# A Nanobody on the Helical Face of a GNAT Acetyltransferase

The target is a GNAT family N-acetyltransferase from Sphingomonas; the sequence may be one domain of it. Such enzymes transfer an acetyl group from acetyl-CoA to an amine.

Target sequence: MTIIDDRDNHGKMTHQDMKPDRITFRDECPADAAVIRRAHASHWRAPPGFDLPAALLAPLLDQQHRLQERHIAATHPGADRRMIITDGVAVGRICLNRDARPWQIVDFALVVDAQGLGIGRAVLNAVKDEAARAGAAILLEVARDNARAQAFYHRAGFGPAGGDSGTHFRLMWSIG

The binder is a nanobody, which meets the target through three loops and some framework residues. Residues are numbered sequentially along each chain.

Starting binder sequence: EVQLVESGGGLVQAGGSLRLSCVASGIDISDHLMAWYRQPPGNERDWVATILGDITHYADSVKGRFTVSRDNAKNTLYLQMNSLEPEDTATYYCWDQKGNIWGQGTLVTVSS

Predicted complex (target, then binder):
């Protein structure tokens, strides 16, 4: 699970008519698998020194995607699996487990083309509004070596939740 | 604490065999992409083998001689090394892709 808001100085911050209120959600369906794989591909960690031809790499990526989806289904069976829609196009996915308090963002990813455009912040704001109306805090885990995602969530008001693992920080957002 | 701990290294004559183990603790590696690497003395760390589920890949230099496998019940990754050659002398490391975690290594010395 990861999202990148990369407002870097190389001109990715253009004055476009990107409006956060133009983000909508719909339920995930089997046809969305390709978009979800694309959204996760930007976070794939290649084995160091491992330079395989695409024909050998593709089966590894497909297998890892299948195993990740099986894991989510097994560990969060009631999670709300939402496609993120902008301008009528699915650009990513958020999985939100609302079965307990705090709510948990289980997975949150955008395709590369949709990153750095404020879409991730708009999605988080929408989820925060839902959580606030429900009286719920939001918990998530972010990899210790994913500085970009950590910075994104800190800017969005998430802070330390305690209980970090050796591989991930736990972050929480709550209404003050 | 999350750890990967390699074992099974040692001194072996050329043509011999060794089996390395990598035991994971604090993390379940059953569905993880895992890899073996080796670092020959005075050289960079080189990729040896990768395993994810039933899919395996090997560096050309070890194909046919090395086999990577796992025992999920023991949360353990293995490297069976046969027909060892002096150039296989190295410290061998396991790596977990998801956690980006390295073991501390086990030394294999192959004498002629």
């Amino acid at each position: 699970m990861t999202i990148i808001d990369d407002r870097d100085n190389h001109g990715k911050m253009t004055h476009q008519d990107m409006k956060p209120d133009r983000i909508t959600f719909r339920d995930e369906c089997p046809a969305d698998a390709a978009v979800i794989r694309r959204a996760h591909a930007s976070h794939w960690r290649a084995p160091p020194g491992f330079d395989l031809p695409a024909a050998l790499l593709a089966p590894l990526l497909d297998q890892q995607h299948r195993l990740q989806e099986r894991h989510i289904a097994a560990t969060h069976p009631g999670a709300d699996r939402r496609m993120i829609i902008t301008d009528g196009v699915a650009v990513g996915r958020i999985c939100l487990n609302r079965d307990a308090r705090p709510w948990q963002i289980v997975d949150f990813a955008l395709v590369v083309d949709a990153q750095g455009l404020g879409i991730g912040r708009a999605v988080l704001n929408a989820v925060k509004d839902e959580a606030a109306r429900a009286g719920a805090a939001i918990l998530l885990e972010v990899a210790r070596d994913n500085a970009r995602a950590q910075a994104f969530y800190h800017r969005a008001g998430f802070g330390p939740a305690g209980g970090d693992s050796g591989t991930h920080f736990r972050l929480m957002w709550s209404i003050g | 604490e999350v750890q990967l701990v390699e074992s099974g290294g040692g001194l072996v004559q050329a043509g011999g065999s060794l089996r390395l183990s990598c035991v994971a603790s604090g993390i379940d590696i059953s569905d993880h992409l895992m890899a073996w690497y080796r670092q020959p003395p005075g050289n960079e760390r080189d990729w040896v083998a990768t395993i994810l589920g039933d899919i395996t890949h090997y560096a050309d230099s070890v194909k046919g001689r090395f086999t990577v496998s796992r025992d999920n019940a023991k949360n353990t990754l293995y490297l069976q090394m046969n027909s060892l050659e002096p150039e296989d002398t190295a410290t061998y490391y396991c790596w977990d892709q998801k956690g980006n975690i390295w073991g501390q290594g086990t030394l294999v010395t192959v004498s002629s």

The site poses a mixed chemical problem. Target helices offer greasy Leu56, Leu60 and Leu67, but polar Gln63 and Gln64 sit among them. Nearby loops add Arg45, Pro47, Pro48 and Phe50, with Asp145 and Arg70 bringing opposite charges. A binder must cover the grease without stranding the polar groups. No binding was measured for this document: structures and outcomes alike are computed predictions.

Each variant below is compared with the parent, the best design so far. Try answering before reading on.

## Arg45 and its neighbours

I was wondering whether you might tell me if the Gln97→Pro and Lys98→Asp changes, both in the third loop, make this nanobody a weaker binder of the target.

Prediction: Yes, a much weaker binder, so the parent stays. In the parent, Gln97 hydrogen-bonds with Arg45 through its own backbone, and its side chain reaches both the Arg45 backbone and Gln64. Lys98 adds another backbone hydrogen bond to Arg45. The model offers no reliable placement for the new residues. Proline has no side-chain amide to replace those of Gln97, which may contribute, but the two changes cannot be separated.

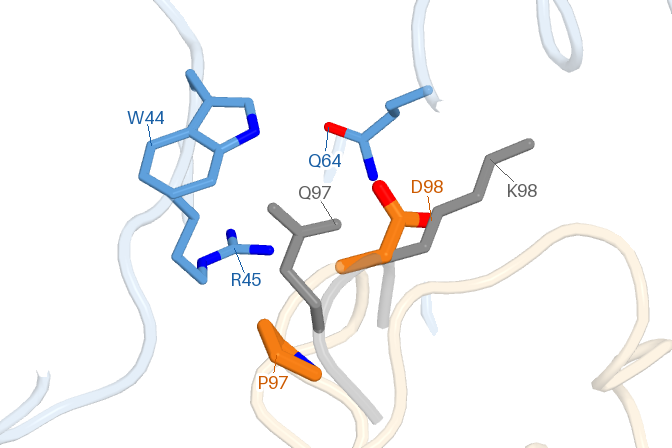
Gln97→Pro and Lys98→Asp laid onto the parent's pose, with the old side chains gray, the new ones orange, and target residues Trp44, Arg45 and Gln64 blue. Only one of the repeated predictions is pictured each time, with dashes for its possible hydrogen bonds; the text goes by what most predictions agree on, which may be fewer bonds.

## The helical face around Leu67

Assess whether Asp31→Tyr in the first loop, with Gly53→Lys in the second, damages predicted binding to the target.

Prediction: It does; binding suffers, and the parent is kept. Tyr31 still rests on target Leu67, as Asp31 did. Lys53 makes more contact than glycine, covering Gln63 and Leu67, but its positive charge lies close to Arg70. Repulsion between those like charges is a plausible cost, though the pair was tested together.

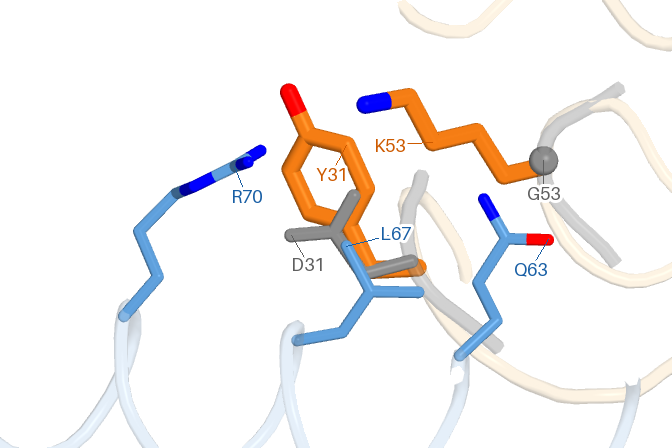
Gly53→Lys and Asp31→Tyr beside target residues Gln63, Leu67 and Arg70.

Up, down, or flat: predicted binding after Asp31→Asn, Leu52→Phe and His57→Asn?

Prediction: Down, and by a wide margin; the parent is unchanged. Its Asp31 touches Leu67, its Leu52 lies across Leu60, Gln63, Gln64 and Leu67, and its His57 meets Leu52 of the target. None of the replacements has a dependable modelled position. Phenylalanine is bulkier than leucine and may fit poorly at position 52, but any of the three changes could be responsible.

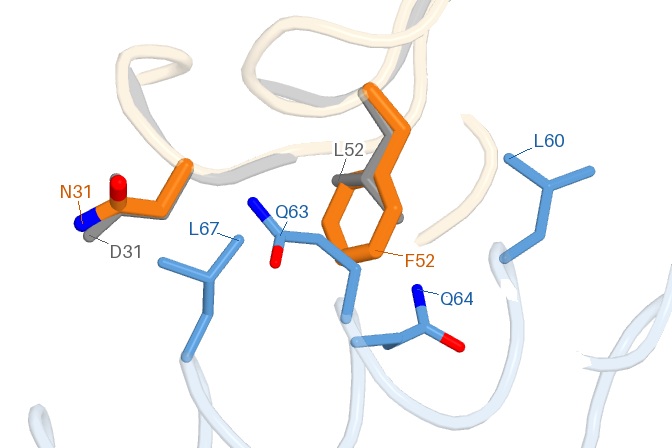
Leu52→Phe and Asp31→Asn laid onto the parent's pose, near target residues Leu60, Gln63, Gln64 and Leu67.

## From Leu60 across to Asp145

Please excuse the basic question, but what do Leu33→Val in the first loop and Lys98→Gly and Asn100→Asp in the third do to predicted affinity for the target?

Prediction: They reduce it greatly, and the parent remains. There, Leu33 covers Leu60, Lys98 holds Arg45 through its backbone, and Asn100 contacts Arg45 and hydrogen-bonds with Asp145. The variant's own contacts cannot be read with confidence. An acid at position 100 would probably face repulsion from Asp145, but this trio does not isolate that effect.

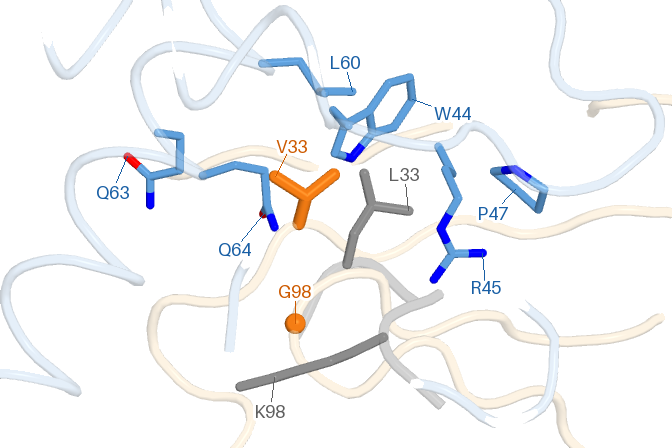
Leu33→Val and Lys98→Gly near target residues Trp44, Arg45, Pro47, Leu60, Gln63 and Gln64.

## The leucine patch around Leu60

I was wondering whether you might tell me if the Gly53→Gln and His57→Phe changes in the second loop make this a weaker predicted binder.

Prediction: Not weaker; stronger, in fact, and this variant becomes the parent. Gln53 hydrogen-bonds with Gln63 and lies against Leu67, where glycine made only slight contact with Gln63. Phe57 spreads over Phe50, Leu52, Leu56 and Leu60, whereas His57 met Leu52 alone. A larger nonpolar ring plausibly suits this greasy patch, though Gln53 may share the credit.

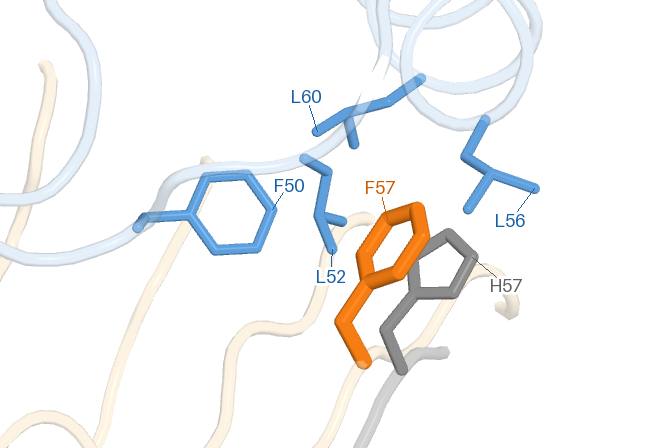
His57→Phe beside target residues Phe50, Leu52, Leu56 and Leu60.

Assess whether Ile55→Leu in the second loop, with Trp95→Met and Gln97→Asp in the third, damages predicted binding.

Prediction: It does; binding suffers severely, so the parent stands. Leu55 keeps Gln63 but exchanges Leu60 for Pro59. Met95 retains Pro47 while losing Arg45 and Pro48. Asp97 gives up Gln97's contacts with Arg45 and Gln64 and sits near Asp145. Repulsion between the two acids is a likely contributor, but the three changes arrive together.

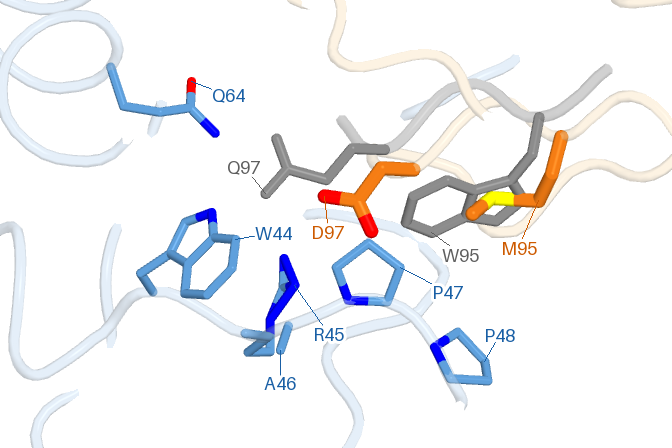
Gln97→Asp and Trp95→Met near target residues Trp44, Arg45, Ala46, Pro47, Pro48 and Gln64.

Up, down, or flat: predicted binding after Gln53→Gly, Ile55→Leu and Phe57→Leu, all in the second loop?

Prediction: Down, and the parent is retained. Gly53 loses the hydrogen bond to Gln63 and leaves only faint contact there and at Leu67. Leu55 still covers Leu60 and Gln63. Leu57 holds Leu56 and Leu60 but lets go of Phe50 and Leu52. The smaller side chains at 53 and 57 may simply cover less of the target; their separate costs remain unknown.

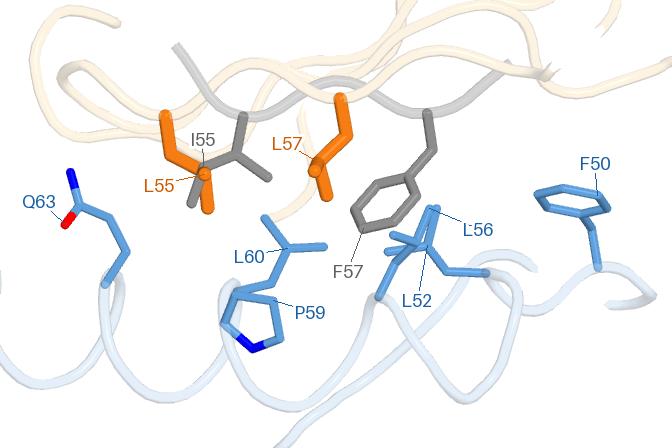
Phe57→Leu and Ile55→Leu beside target residues Phe50, Leu52, Leu56, Pro59, Leu60 and Gln63.

## The glutamine pair, Gln63 and Gln64

Please excuse the basic question, but what do Leu52→Ser in the second loop and Lys98→Tyr in the third do to predicted affinity?

Prediction: They raise it, and the variant is the new parent. Leu52 covered Leu60, Leu67 and both glutamines. Ser52 gives up that packing for hydrogen bonds: its backbone and side chain engage Gln63, and its side chain also reaches Gln64. Tyr98 loses Lys98's backbone link to Arg45 but hydrogen-bonds with Gln64 and covers Thr167. Added polar pairing with the glutamines plausibly helps, without showing which change matters more.

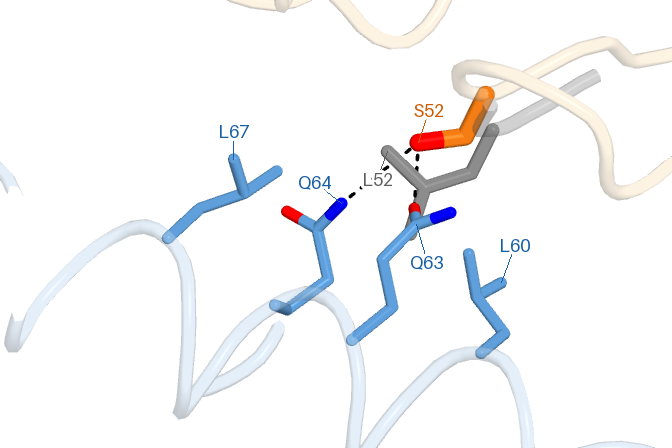
Leu52→Ser beside target residues Leu60, Gln63, Gln64 and Leu67.

I was wondering whether you might tell me if Ile55→Met, together with Trp95→Tyr, makes this a weaker predicted binder.

Prediction: Yes, a weaker binder, and the parent is kept. Met55 keeps Pro59 and Gln63 and even adds Leu60, while Tyr95 keeps Pro47 and Pro48. Elsewhere, Tyr98 trades its hydrogen bond with Gln64 for contact with His168. These mixed gains and losses do not clearly explain the result.

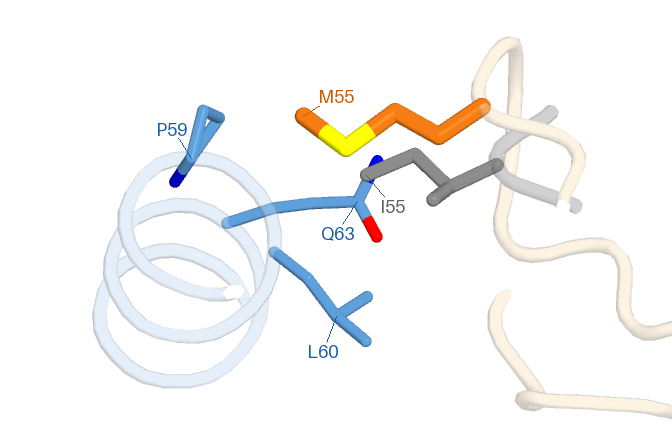
Ile55→Met beside target residues Pro59, Leu60 and Gln63.

Assess whether Ser52→Leu and Gln53→Gly, neighbours in the second loop, damage predicted binding.

Prediction: They do; binding suffers heavily, and the parent holds. Leu52 packs against Leu60, Gln63 and Gln64, but Ser52's hydrogen bonds disappear. Gly53 barely meets Gln63, where Gln53 covered both Gln63 and Leu67. Leucine's side chain cannot hydrogen-bond with the glutamines, a plausible part of the loss alongside the missing bulk at 53.

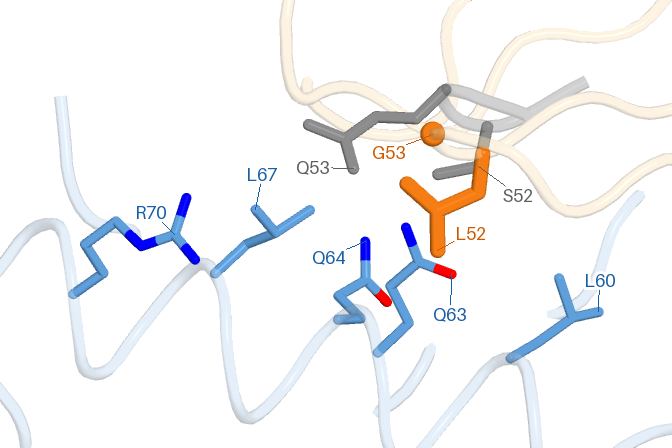
Ser52→Leu and Gln53→Gly near target residues Leu60, Gln63, Gln64, Leu67 and Arg70.

## Phe50, Leu56 and the proline loop

Up, down, or flat: predicted binding after Phe57→Tyr in the second loop and Trp95→Tyr and Ile101→Leu in the third?

Prediction: Up, and this variant becomes the parent. Tyr57 keeps Phe50, Leu52 and Leu60, and its side chain hydrogen-bonds with the Leu56 backbone. Tyr95 retains both prolines and adds a hydrogen bond to Arg45. Leu101 only grazes Thr167, where Ile101 had no lasting contact. Tyrosine pairs an aromatic ring with a polar hydroxyl, which plausibly suits this mixed surface, but the gain belongs to the trio.

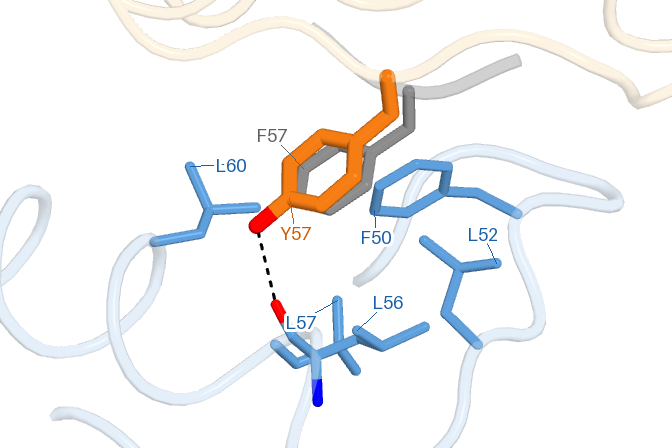
Phe57→Tyr beside target residues Phe50, Leu52, Leu56, Leu57 and Leu60.

Please excuse the basic question, but what do Asp54→Tyr in the second loop and Tyr95→Trp and Tyr98→Asn in the third do to predicted affinity?

Prediction: They reduce it greatly, leaving the parent in place. Its Asp54 lightly touches Gln63, Tyr95 engages Arg45 and the prolines, and Tyr98 covers Thr167 and His168. The variant's contacts are too uncertain to interpret. Asparagine is smaller than tyrosine and lacks its ring, so lost coverage at 98 is possible, but not isolated.

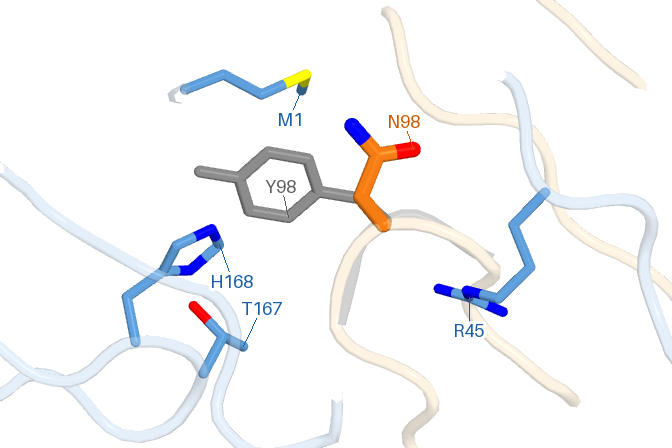
Tyr98→Asn laid onto the parent's pose, near target residues Met1, Arg45, Thr167 and His168.

I was wondering whether you might tell me if Tyr57→Leu and Tyr95→Trp make this a weaker predicted binder.

Prediction: Yes, a far weaker binder; the parent stays. Leu57 only brushes Leu52 and Leu56, losing Phe50, Leu60 and the hydrogen bond to the Leu56 backbone. Trp95 keeps Pro47 but loses Pro48 and Arg45. Leucine lacks tyrosine's ring and hydroxyl, a likely handicap, though Trp95 may also contribute.

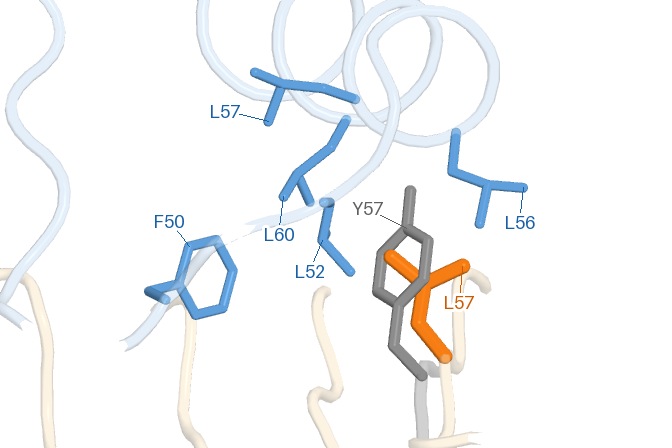
Tyr57→Leu beside target residues Phe50, Leu52, Leu56, Leu57 and Leu60.

Assess whether Tyr57→Met, paired with Gln97→Glu in the third loop, damages predicted binding.

Prediction: It does; binding suffers severely, and the parent is unchanged. Tyr57 spans the greasy patch and holds the Leu56 backbone; Gln97 pairs with Arg45 and touches Pro47. Neither replacement has a trustworthy modelled position. Glutamate replaces a neutral amide with a negative charge, which may disturb the pairing at 97, but losing the ring at 57 could matter too.

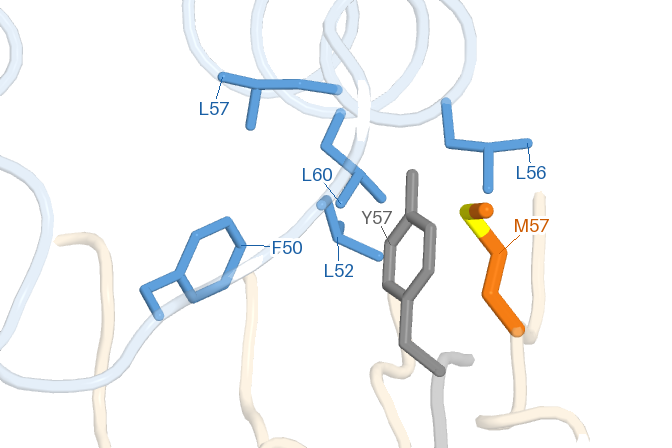
Tyr57→Met beside target residues Phe50, Leu52, Leu56, Leu57 and Leu60.

## Leu60 and Leu67 from the first loop

Up, down, or flat: predicted binding after Asp31→Phe and Leu33→Ile?

Prediction: Down, by a large amount, so the parent is kept. Its Asp31 lies against Leu67, and its Leu33 covers Pro47 and Leu60. With no dependable view of the new contacts, the cause stays open; both replacements are nonpolar, so lost greasiness is not an obvious explanation.

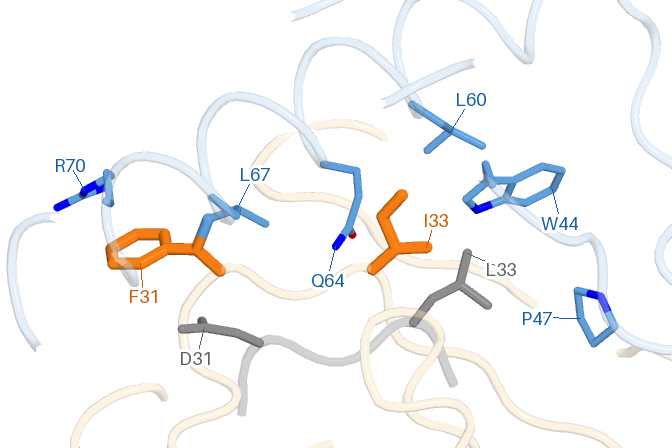
Leu33→Ile and Asp31→Phe near target residues Trp44, Pro47, Leu60, Gln64, Leu67 and Arg70.

## The whole interface

The best design overall is the parent carrying Ser52, Gln53, Tyr57, Tyr95, Tyr98 and Leu101. It is predicted to bind far more strongly than the starting nanobody.

Final binder sequence: EVQLVESGGGLVQAGGSLRLSCVASGIDISDHLMAWYRQPPGNERDWVATISQDITYYADSVKGRFTVSRDNAKNTLYLQMNSLEPEDTATYYCYDQYGNLWGQGTLVTVSS

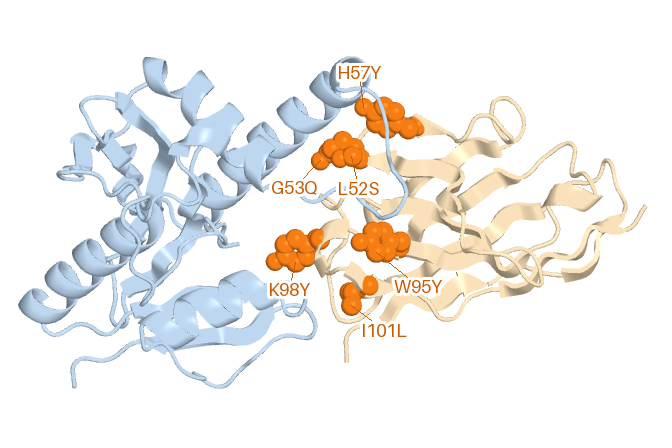
The whole final complex, with the target pale blue, the binder pale orange, and side chains that differ from the start shown as orange spheres.

## What this target wants from a binder

The predictions favor a second loop that mixes polarity and grease. At position 52, small, polar Ser suits Gln63 and Gln64; at 53, Gln is favored over Gly, and Lys risks repulsion from Arg70. Position 57 wants an aromatic side chain over Phe50, Leu52 and Leu60, with Tyr also reaching the Leu56 backbone. Ile55 is best kept: Leu and Met appear only in weaker variants, though never alone.

In the third loop, the predictions favor keeping Gln97 to pair with Arg45; Pro, Asp and Glu all accompany large losses. Tyr is favored at 95, against Arg45 and the prolines, and at 98, near Thr167 and His168. Tyr95 also appears in one weaker variant, beside Met55, so its benefit depends on company or remains unproven. Asn100 is worth keeping opposite Asp145, where added acids are a risk.

In the first loop, keeping Asp31 and Leu33 is the cautious choice, since every variant that changes them is predicted to be weaker. Framework residues Tyr37 and Trp47 support the interface at Pro48 and Phe50 but were never varied. Because changes were always tested in groups, these are preferences to test singly, not settled rules.